# Shaping a nanobody against a DUF1934 protein

A phenylalanine sits on one strand of our target, a DUF1934 domain-containing protein from Apilactobacillus, with several side chains of the starting nanobody gathered around its ring. From that design, a script tried changes in turn, each on the best design so far, here called the baseline. All structures and binding outcomes below are computational predictions rather than measurements.

Target: MHRSRNQQIKINLSTQIEQNSESNTFEFEVNGSIVEINDALYIRYNENNNASVPVTIKIPRNSEAIQLTRKAAGTHTKLFFNQGQVIPTKYLTPYGKIDIKVFTSHLEFKDESEKGSLSIDYIISDHHDILGRYKIRLQFAV

Starting nanobody: DVQLVESGGGLVQPGGSLRLSCAASESIFLFYAMAWYRQGPGEQRELVAVISFLGYTNYADSVKGRFTISRDNAKNMVYLLMSNLRPEDTAVYYCNRRGADPWGQGTQVTVSS

Co-folded model of the target and the binder:
Amino acid sequence: MHRSRNQQIKINLSTQIEQNSESNTFEFEVNGSIVEINDALYIRYNENNNASVPVTIKIPRNSEAIQLTRKAAGTHTKLFFNQGQVIPTKYLTPYGKIDIKVFTSHLEFKDESEKGSLSIDYIISDHHDILGRYKIRLQFAV
Amino acid sequence: DVQLVESGGGLVQPGGSLRLSCAASESIFLFYAMAWYRQGPGEQRELVAVISFLGYTNYADSVKGRFTISRDNAKNMVYLLMSNLRPEDTAVYYCNRRGADPWGQGTQVTVSS
Repeated sequence: MHRSRNQQIKINLSTQIEQNSESNTFEFEVNGSIVEINDALYIRYNENNNASVPVTIKIPRNSEAIQLTRKAAGTHTKLFFNQGQVIPTKYLTPYGKIDIKVFTSHLEFKDESEKGSLSIDYIISDHHDILGRYKIRLQFAV
Repeated sequence: DVQLVESGGGLVQPGGSLRLSCAASESIFLFYAMAWYRQGPGEQRELVAVISFLGYTNYADSVKGRFTISRDNAKNMVYLLMSNLRPEDTAVYYCNRRGADPWGQGTQVTVSS
């Protein structure tokens, strides 16, 4: 028997994308939830400026990779982050699966009961090319 | 290589609406930030709206509140819904991944009374 953390949170998210020497920053505020199940925290929210698109971030308490899952009609993004590692994954499309690699250059998670933050710097590549460089900065508060 | 085909332009009265479409040829395209640009007569091409692969958006101040960019990654489509159109929105509109060359042919939008 274990206690689960299950709280409504306010999320401030900044994402920066660098592709082809151009940089774009996106900032938004959404309502979401944080829940603890066994040895992992789960942060969940929907993207409000599109059709309902659930996003889940699984943050294990051990050294296992952080997992981001985003589901939209016909596509399924699953990204794995672990400091200094290249982690291959598959992106599901209506035309099949696309093999990509995620390299995490910076990863930091802080959880201070009433608030916390997640910082991820990563690179997505395929077999031949870097597809982009990304930064996630997520802050949450009860 | 990814090919992008813009469509949906036309002649519209001030205050009217149009929806532009951008079709992509390959699914790898989904990992790029996509943008709509426009170029009026004798003007430089300008950024209108950007959407990330995760769906986050930004807009030029001149169109904020009137234009909506969206994407349907399952169909490899990017859209620009233009509302409350003004004569100064008259331009050739281009869809492209952020920071990429070359450009497609674009789609003409003409707003006139």

That ring is the target's Phe26. Numbering runs sequentially along each chain, without an antibody scheme, and every change is to the binder.

## 1. Val50Trp + Tyr56Ile

Val50Trp + Tyr56Ile, both in CDR2, scored below the baseline. Val50 had rested on the target's Phe26, while Tyr56 covered target residues Leu13, Thr15, Phe26, Phe28 and Glu47 and hydrogen-bonded to Tyr45. The variant had no reliable pose, so crowding by tryptophan and lost reach at 56 were both only possibilities.

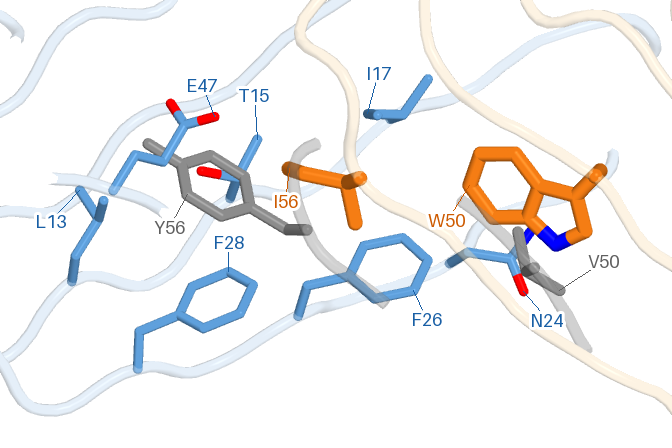
Val50Trp + Tyr56Ile near the target's Thr15, Phe26 and Phe28, with old side chains gray, new ones orange and target residues blue. These views use one predicted model apiece and draw its polar contacts as dashes; the text follows the consensus of the predictions, so the two can differ.

## 2. Phe31Met

Phe31Met, in CDR1, was predicted to weaken binding. The ring had nestled among the target's Tyr91, Ile98, Ile100 and Leu131. Methionine is also hydrophobic, but the model could not place this variant with confidence, suggesting that shape mattered too.

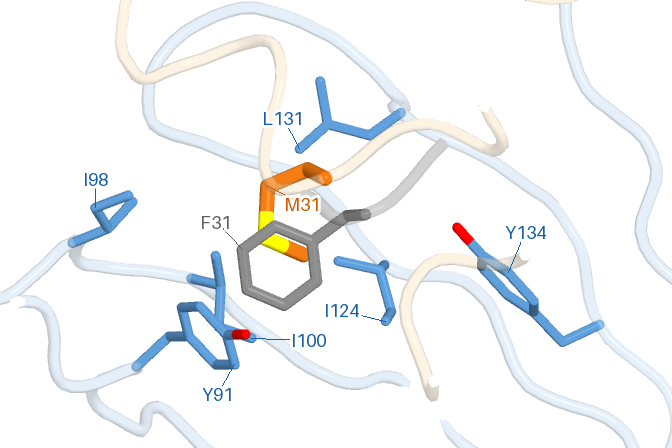
Phe31Met with target residues Tyr91, Ile98, Ile100 and Leu131.

## 3. Ala33Ser + Ala100Ile

With Ala33Ser + Ala100Ile, predicted affinity fell. Ala33 in CDR1 had made a backbone hydrogen bond to the target's Gln19, and Ala100 in CDR3 only grazed the target's Asn20. The new pose was uncertain, and the old contacts did not explain the loss.

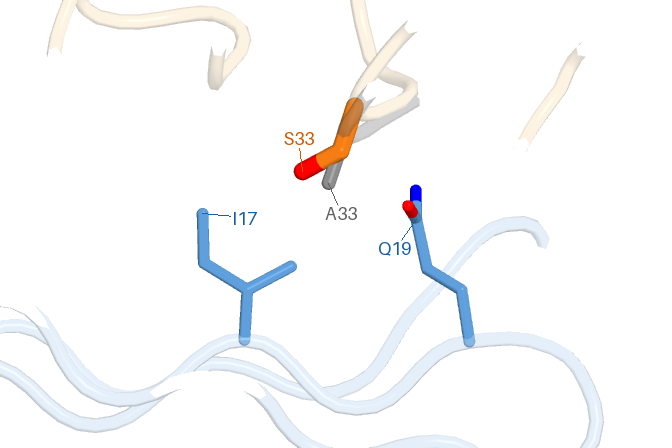
Ala33Ser beside the target's Ile17 and Gln19.

## 4. Ser52Asn

The modelled interface deteriorated with Ser52Asn. This small CDR2 serine had lain against the target's Phe26. A larger polar amide may have fitted poorly beside the ring, though no dependable pose emerged to show it.

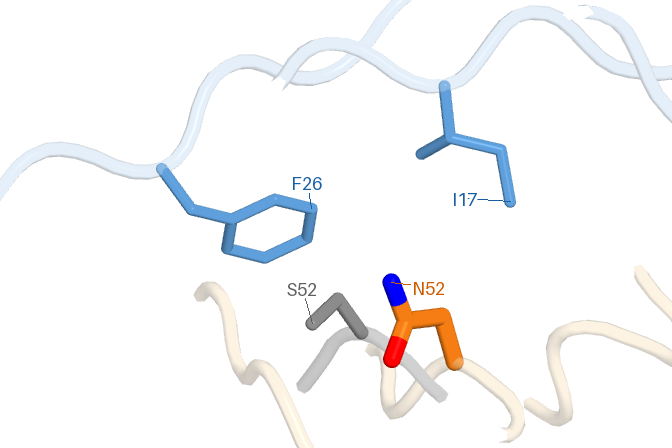
Ser52Asn near the target's Ile17 and Phe26.

## 5. Phe31His + Leu54Phe

Phe31His + Leu54Phe scored below the baseline and left the pose unresolved. Histidine brought polarity to a ring position facing hydrophobic target residues, a plausible cost. Leu54 in CDR2 had bonded to the target's Arg70 through its backbone, and the effect of enlarging it could not be separated out.

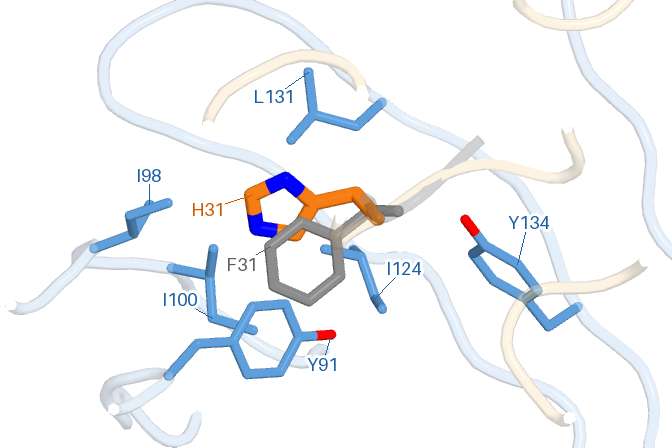
Phe31His amid the target's Tyr91, Ile98, Ile100 and Leu131.

## 6. Arg98Ser

Arg98Ser left predicted affinity about level. In CDR3, arginine had formed a salt bridge with the target's Glu22 and hydrogen bonds to its Asn20 and Asn24. Serine instead touched and hydrogen-bonded to the target's Gln19, while binder Glu26 and Leu30 picked up target Tyr95 and Thr93. These gains may have offset the lost charge pair. The baseline kept arginine.

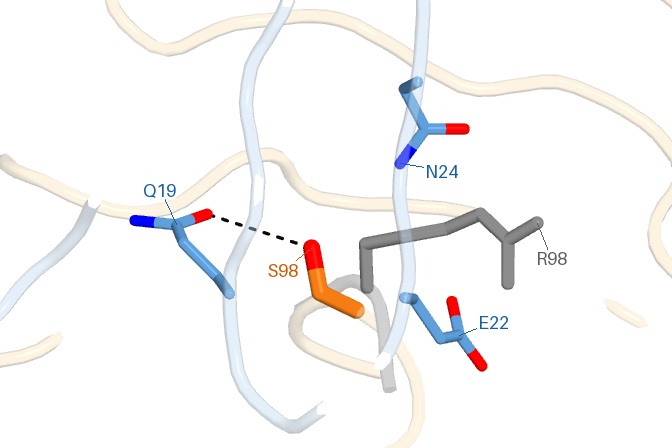
Arg98Ser with the target's Gln19, Glu22 and Asn24.

## 7. Tyr56Phe + Gly99Asn

Tyr56Phe + Gly99Asn was predicted to weaken binding. Phenylalanine lacks the hydroxyl available for bonding to the target's Tyr45, and asparagine restricts the backbone more than CDR3's glycine, which had brushed the target's Asn20 and Glu22. Without a trustworthy pose, neither change could be singled out.

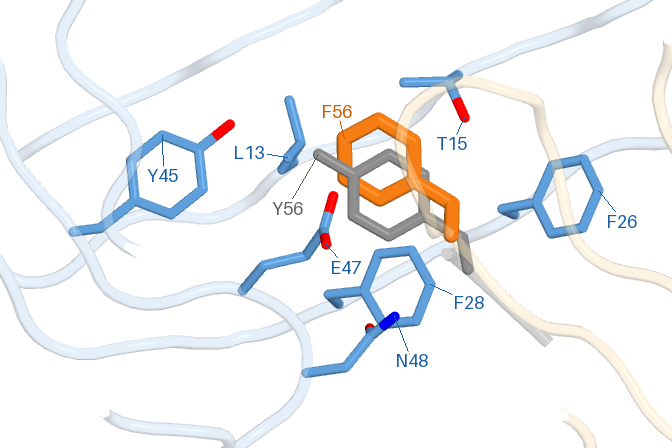
Tyr56Phe near the target's Phe26, Phe28, Tyr45 and Glu47.

## 8. Leu54Glu + Ala100Ser

Predicted affinity rose with Leu54Glu + Ala100Ser. Glu54 kept the backbone bond to the target's Arg70, and Ser100 made no lasting contact. The pose shifted: binder Phe53 met target Tyr91 and binder Asn76 hydrogen-bonded to target Tyr95, while CDR1 lost some contacts. An acid near arginine is chemically sensible, but no salt bridge appeared, so the gain may have come from the repositioning. Both changes entered the baseline.

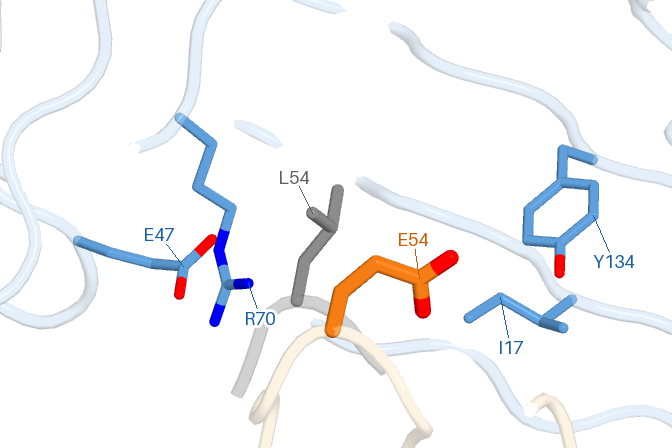
Leu54Glu beside the target's Arg70 and Tyr134.

## 9. Phe31Tyr + Arg97Lys

Phe31Tyr + Arg97Lys scored far below the new baseline, with no convincing pose. Phe31 had been lodged against the target's Tyr91, Ile98 and Leu131, where an added hydroxyl might be hard to accommodate. Arg97 in CDR3 had hardly reached the target's Asn20, but its replacement could also have contributed.

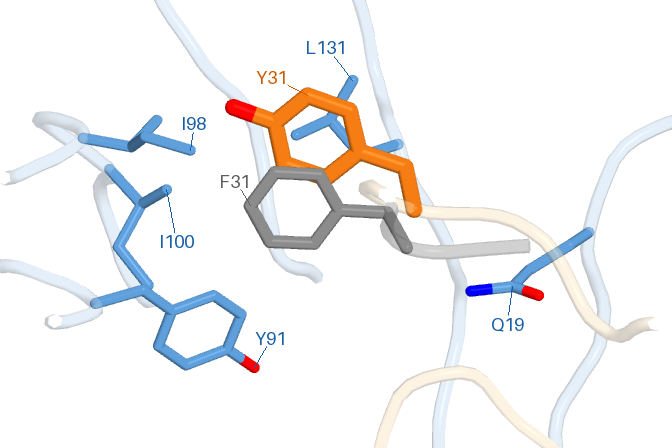
Phe31Tyr among the target's Tyr91, Ile98 and Leu131.

## 10. Glu54Tyr + Tyr56Leu

Under Glu54Tyr + Tyr56Leu, the modelled interface deteriorated sharply. A bulky ring replaced the acid by the target's Arg70. Leucine could not reproduce Tyr56's hydrogen bond, by then made to the target's Glu47, and might have covered the target's Phe26 and Phe28 differently. The pose was too uncertain to say more.

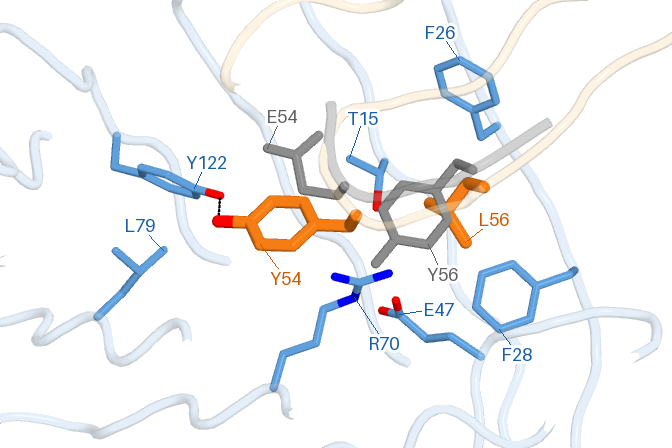
Glu54Tyr + Tyr56Leu with the target's Phe26, Phe28, Glu47 and Arg70.

## 11. Glu54Tyr + Arg98Lys

Glu54Tyr + Arg98Lys was predicted to weaken binding greatly, again without a settled pose. Lysine retained the charge that had paired with the target's Glu22, and even serine had been tolerated there earlier. Suspicion therefore fell on Tyr54, shared with the previous trial but never tested alone.

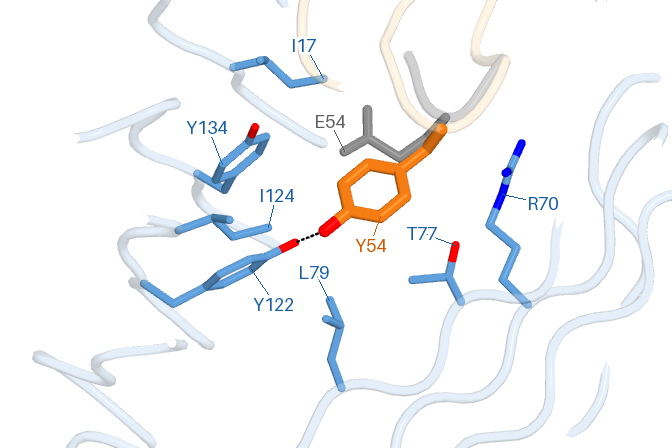
Glu54Tyr near the target's Arg70, Tyr122 and Tyr134.

## 12. Tyr56Met

Tyr56Met scored above the baseline and was carried forward. Methionine kept the packing on the target's Thr15, Phe26 and Phe28 but gave up Glu47, hydrogen bond included. Framework Asn73 also gained a bond to the backbone of target Ala73. A flexible, sulfur-containing chain suits aromatic neighbours, and the result suggested that hydrophobic fit mattered more here than the hydroxyl.

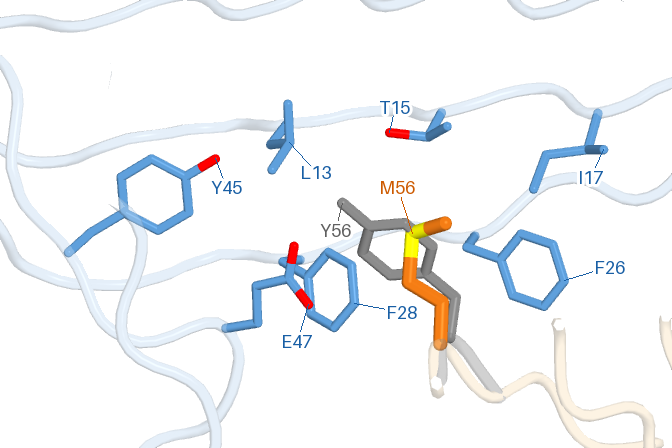
Tyr56Met against the target's Thr15, Phe26, Phe28 and Glu47.

## 13. Met56Ile + Asn58Trp

Predicted affinity fell steeply with Met56Ile + Asn58Trp. Asn58 in CDR2 had hydrogen-bonded to the backbone of target Thr25 and leaned on target Phe26. Tryptophan may have been too large for that role, or branched isoleucine too short to replace methionine. No reliable pose distinguished these explanations.

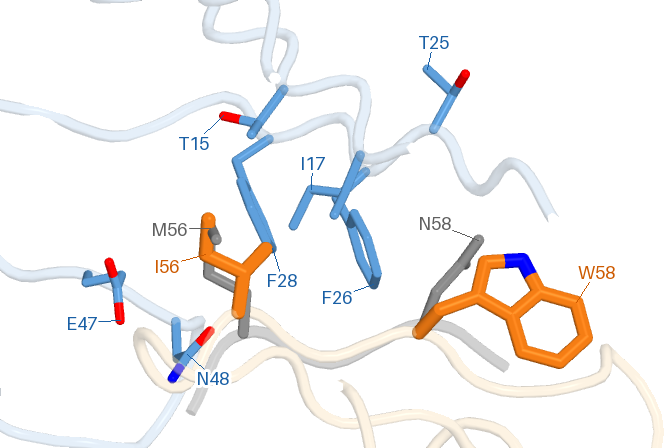
Met56Ile + Asn58Trp by the target's Thr25, Phe26 and Phe28.

## 14. Phe53Leu + Met56Ala

Phe53Leu + Met56Ala scored far below the baseline and could not be confidently placed. Both changes shrank CDR2 side chains: Phe53 had packed against the target's Tyr91, and Met56 against its Thr15, Phe26 and Phe28. Lost hydrophobic coverage was a likely cause.

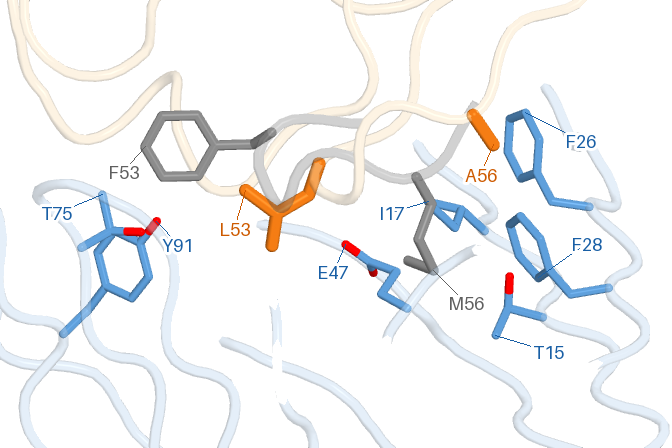
Phe53Leu + Met56Ala with the target's Phe26, Phe28 and Tyr91.

## 15. Tyr32Trp + Ala33Ile

The modelled interface improved greatly with Tyr32Trp + Ala33Ile, which became the baseline. Ile33 preserved the backbone bond to the target's Gln19 and added packing against its Ile17, Gln19 and Asn24. Trp32 only skimmed Gln19, whereas tyrosine had rested on both Gln19 and Asn20 of the target. CDR3's Arg97 and Gly99 now engaged that Asn20, though Phe31 lost touch with target Ile98. The contacts pointed to isoleucine filling spare room, but neither change was isolated.

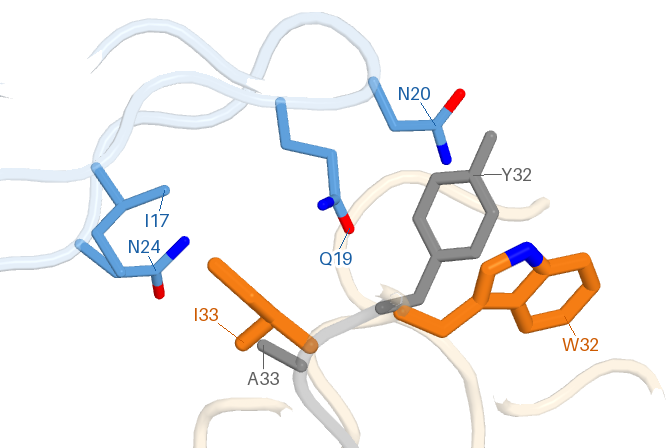
Tyr32Trp + Ala33Ile beside the target's Ile17, Gln19, Asn20 and Asn24.

## 16. Phe31Gly + Gly99Asn

Phe31Gly + Gly99Asn was predicted to weaken binding substantially. Gly31 held the backbone bond to the target's Gln19 but lost the ring's packing on its Tyr91 and Leu131. Asn99 dropped the backbone bond to the target's Asn20, and binder Arg97 and Arg98 also let go of that residue. Either loss could have been costly.

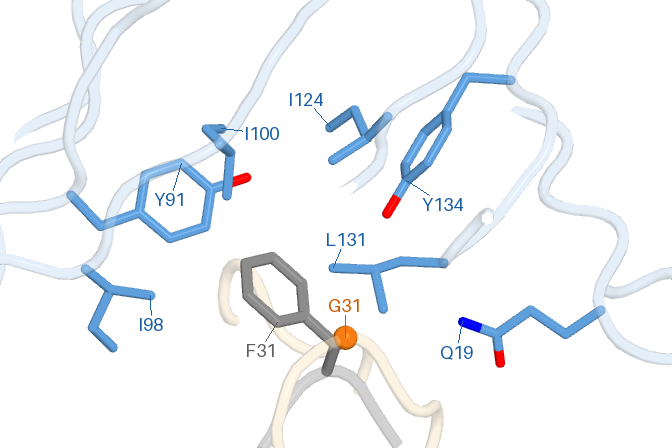
Phe31Gly with the target's Gln19, Tyr91 and Leu131.

## 17. Glu54Thr

With Glu54Thr, predicted affinity fell. Threonine kept the backbone bond to the target's Arg70 and packed against it, but lost the hydrogen bond that glutamate by now made to the target's Tyr134. Framework Ile69 also lost its backbone bond to target Asn50. Glutamate's reach and charge probably suited this spot better, and it stayed.

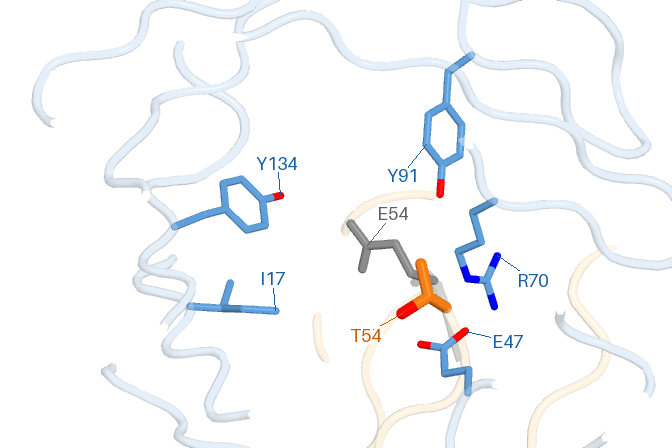
Glu54Thr near the target's Arg70 and Tyr134.

## What this target wants

The best design came from trial 15. It scored far above the start, had a confidently predicted interface, and carried Tyr32Trp + Ala33Ile + Leu54Glu + Tyr56Met + Ala100Ser.

Final nanobody: DVQLVESGGGLVQPGGSLRLSCAASESIFLFWIMAWYRQGPGEQRELVAVISFEGMTNYADSVKGRFTISRDNAKNMVYLLMSNLRPEDTAVYYCNRRGSDPWGQGTQVTVSS

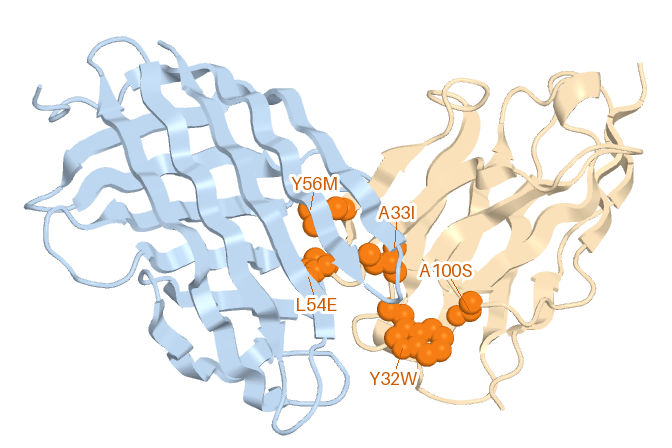
The final complex, with the target pale blue, the binder pale orange and side chains that differ from the start as orange spheres.

The predictions favored hydrophobic side chains of the right shape: binder Phe31 and Phe53 around the target's Tyr91, Met56 across its Phe26 and Phe28, and Ile33, introduced with Trp32, against its Ile17. Compact binder residues Val50, Ser52 and Asn58 completed the surroundings of Phe26.

For polar contacts, they favored binder Glu54 near the target's Arg70 and Tyr134, backbone bonds from positions 31 and 33 to the target's Gln19, and Gly99 beside its Asn20. The salt bridge from binder Arg98 appeared dispensable in the starting design.

The predictions argued against replacing Phe31, enlarging the binder residues at 50, 52 and 58, or putting a ring at 54 or asparagine at 99. Most of those warnings came from paired changes with uncertain poses, so the firmest were the single changes: methionine at 31, asparagine at 52 and threonine at 54.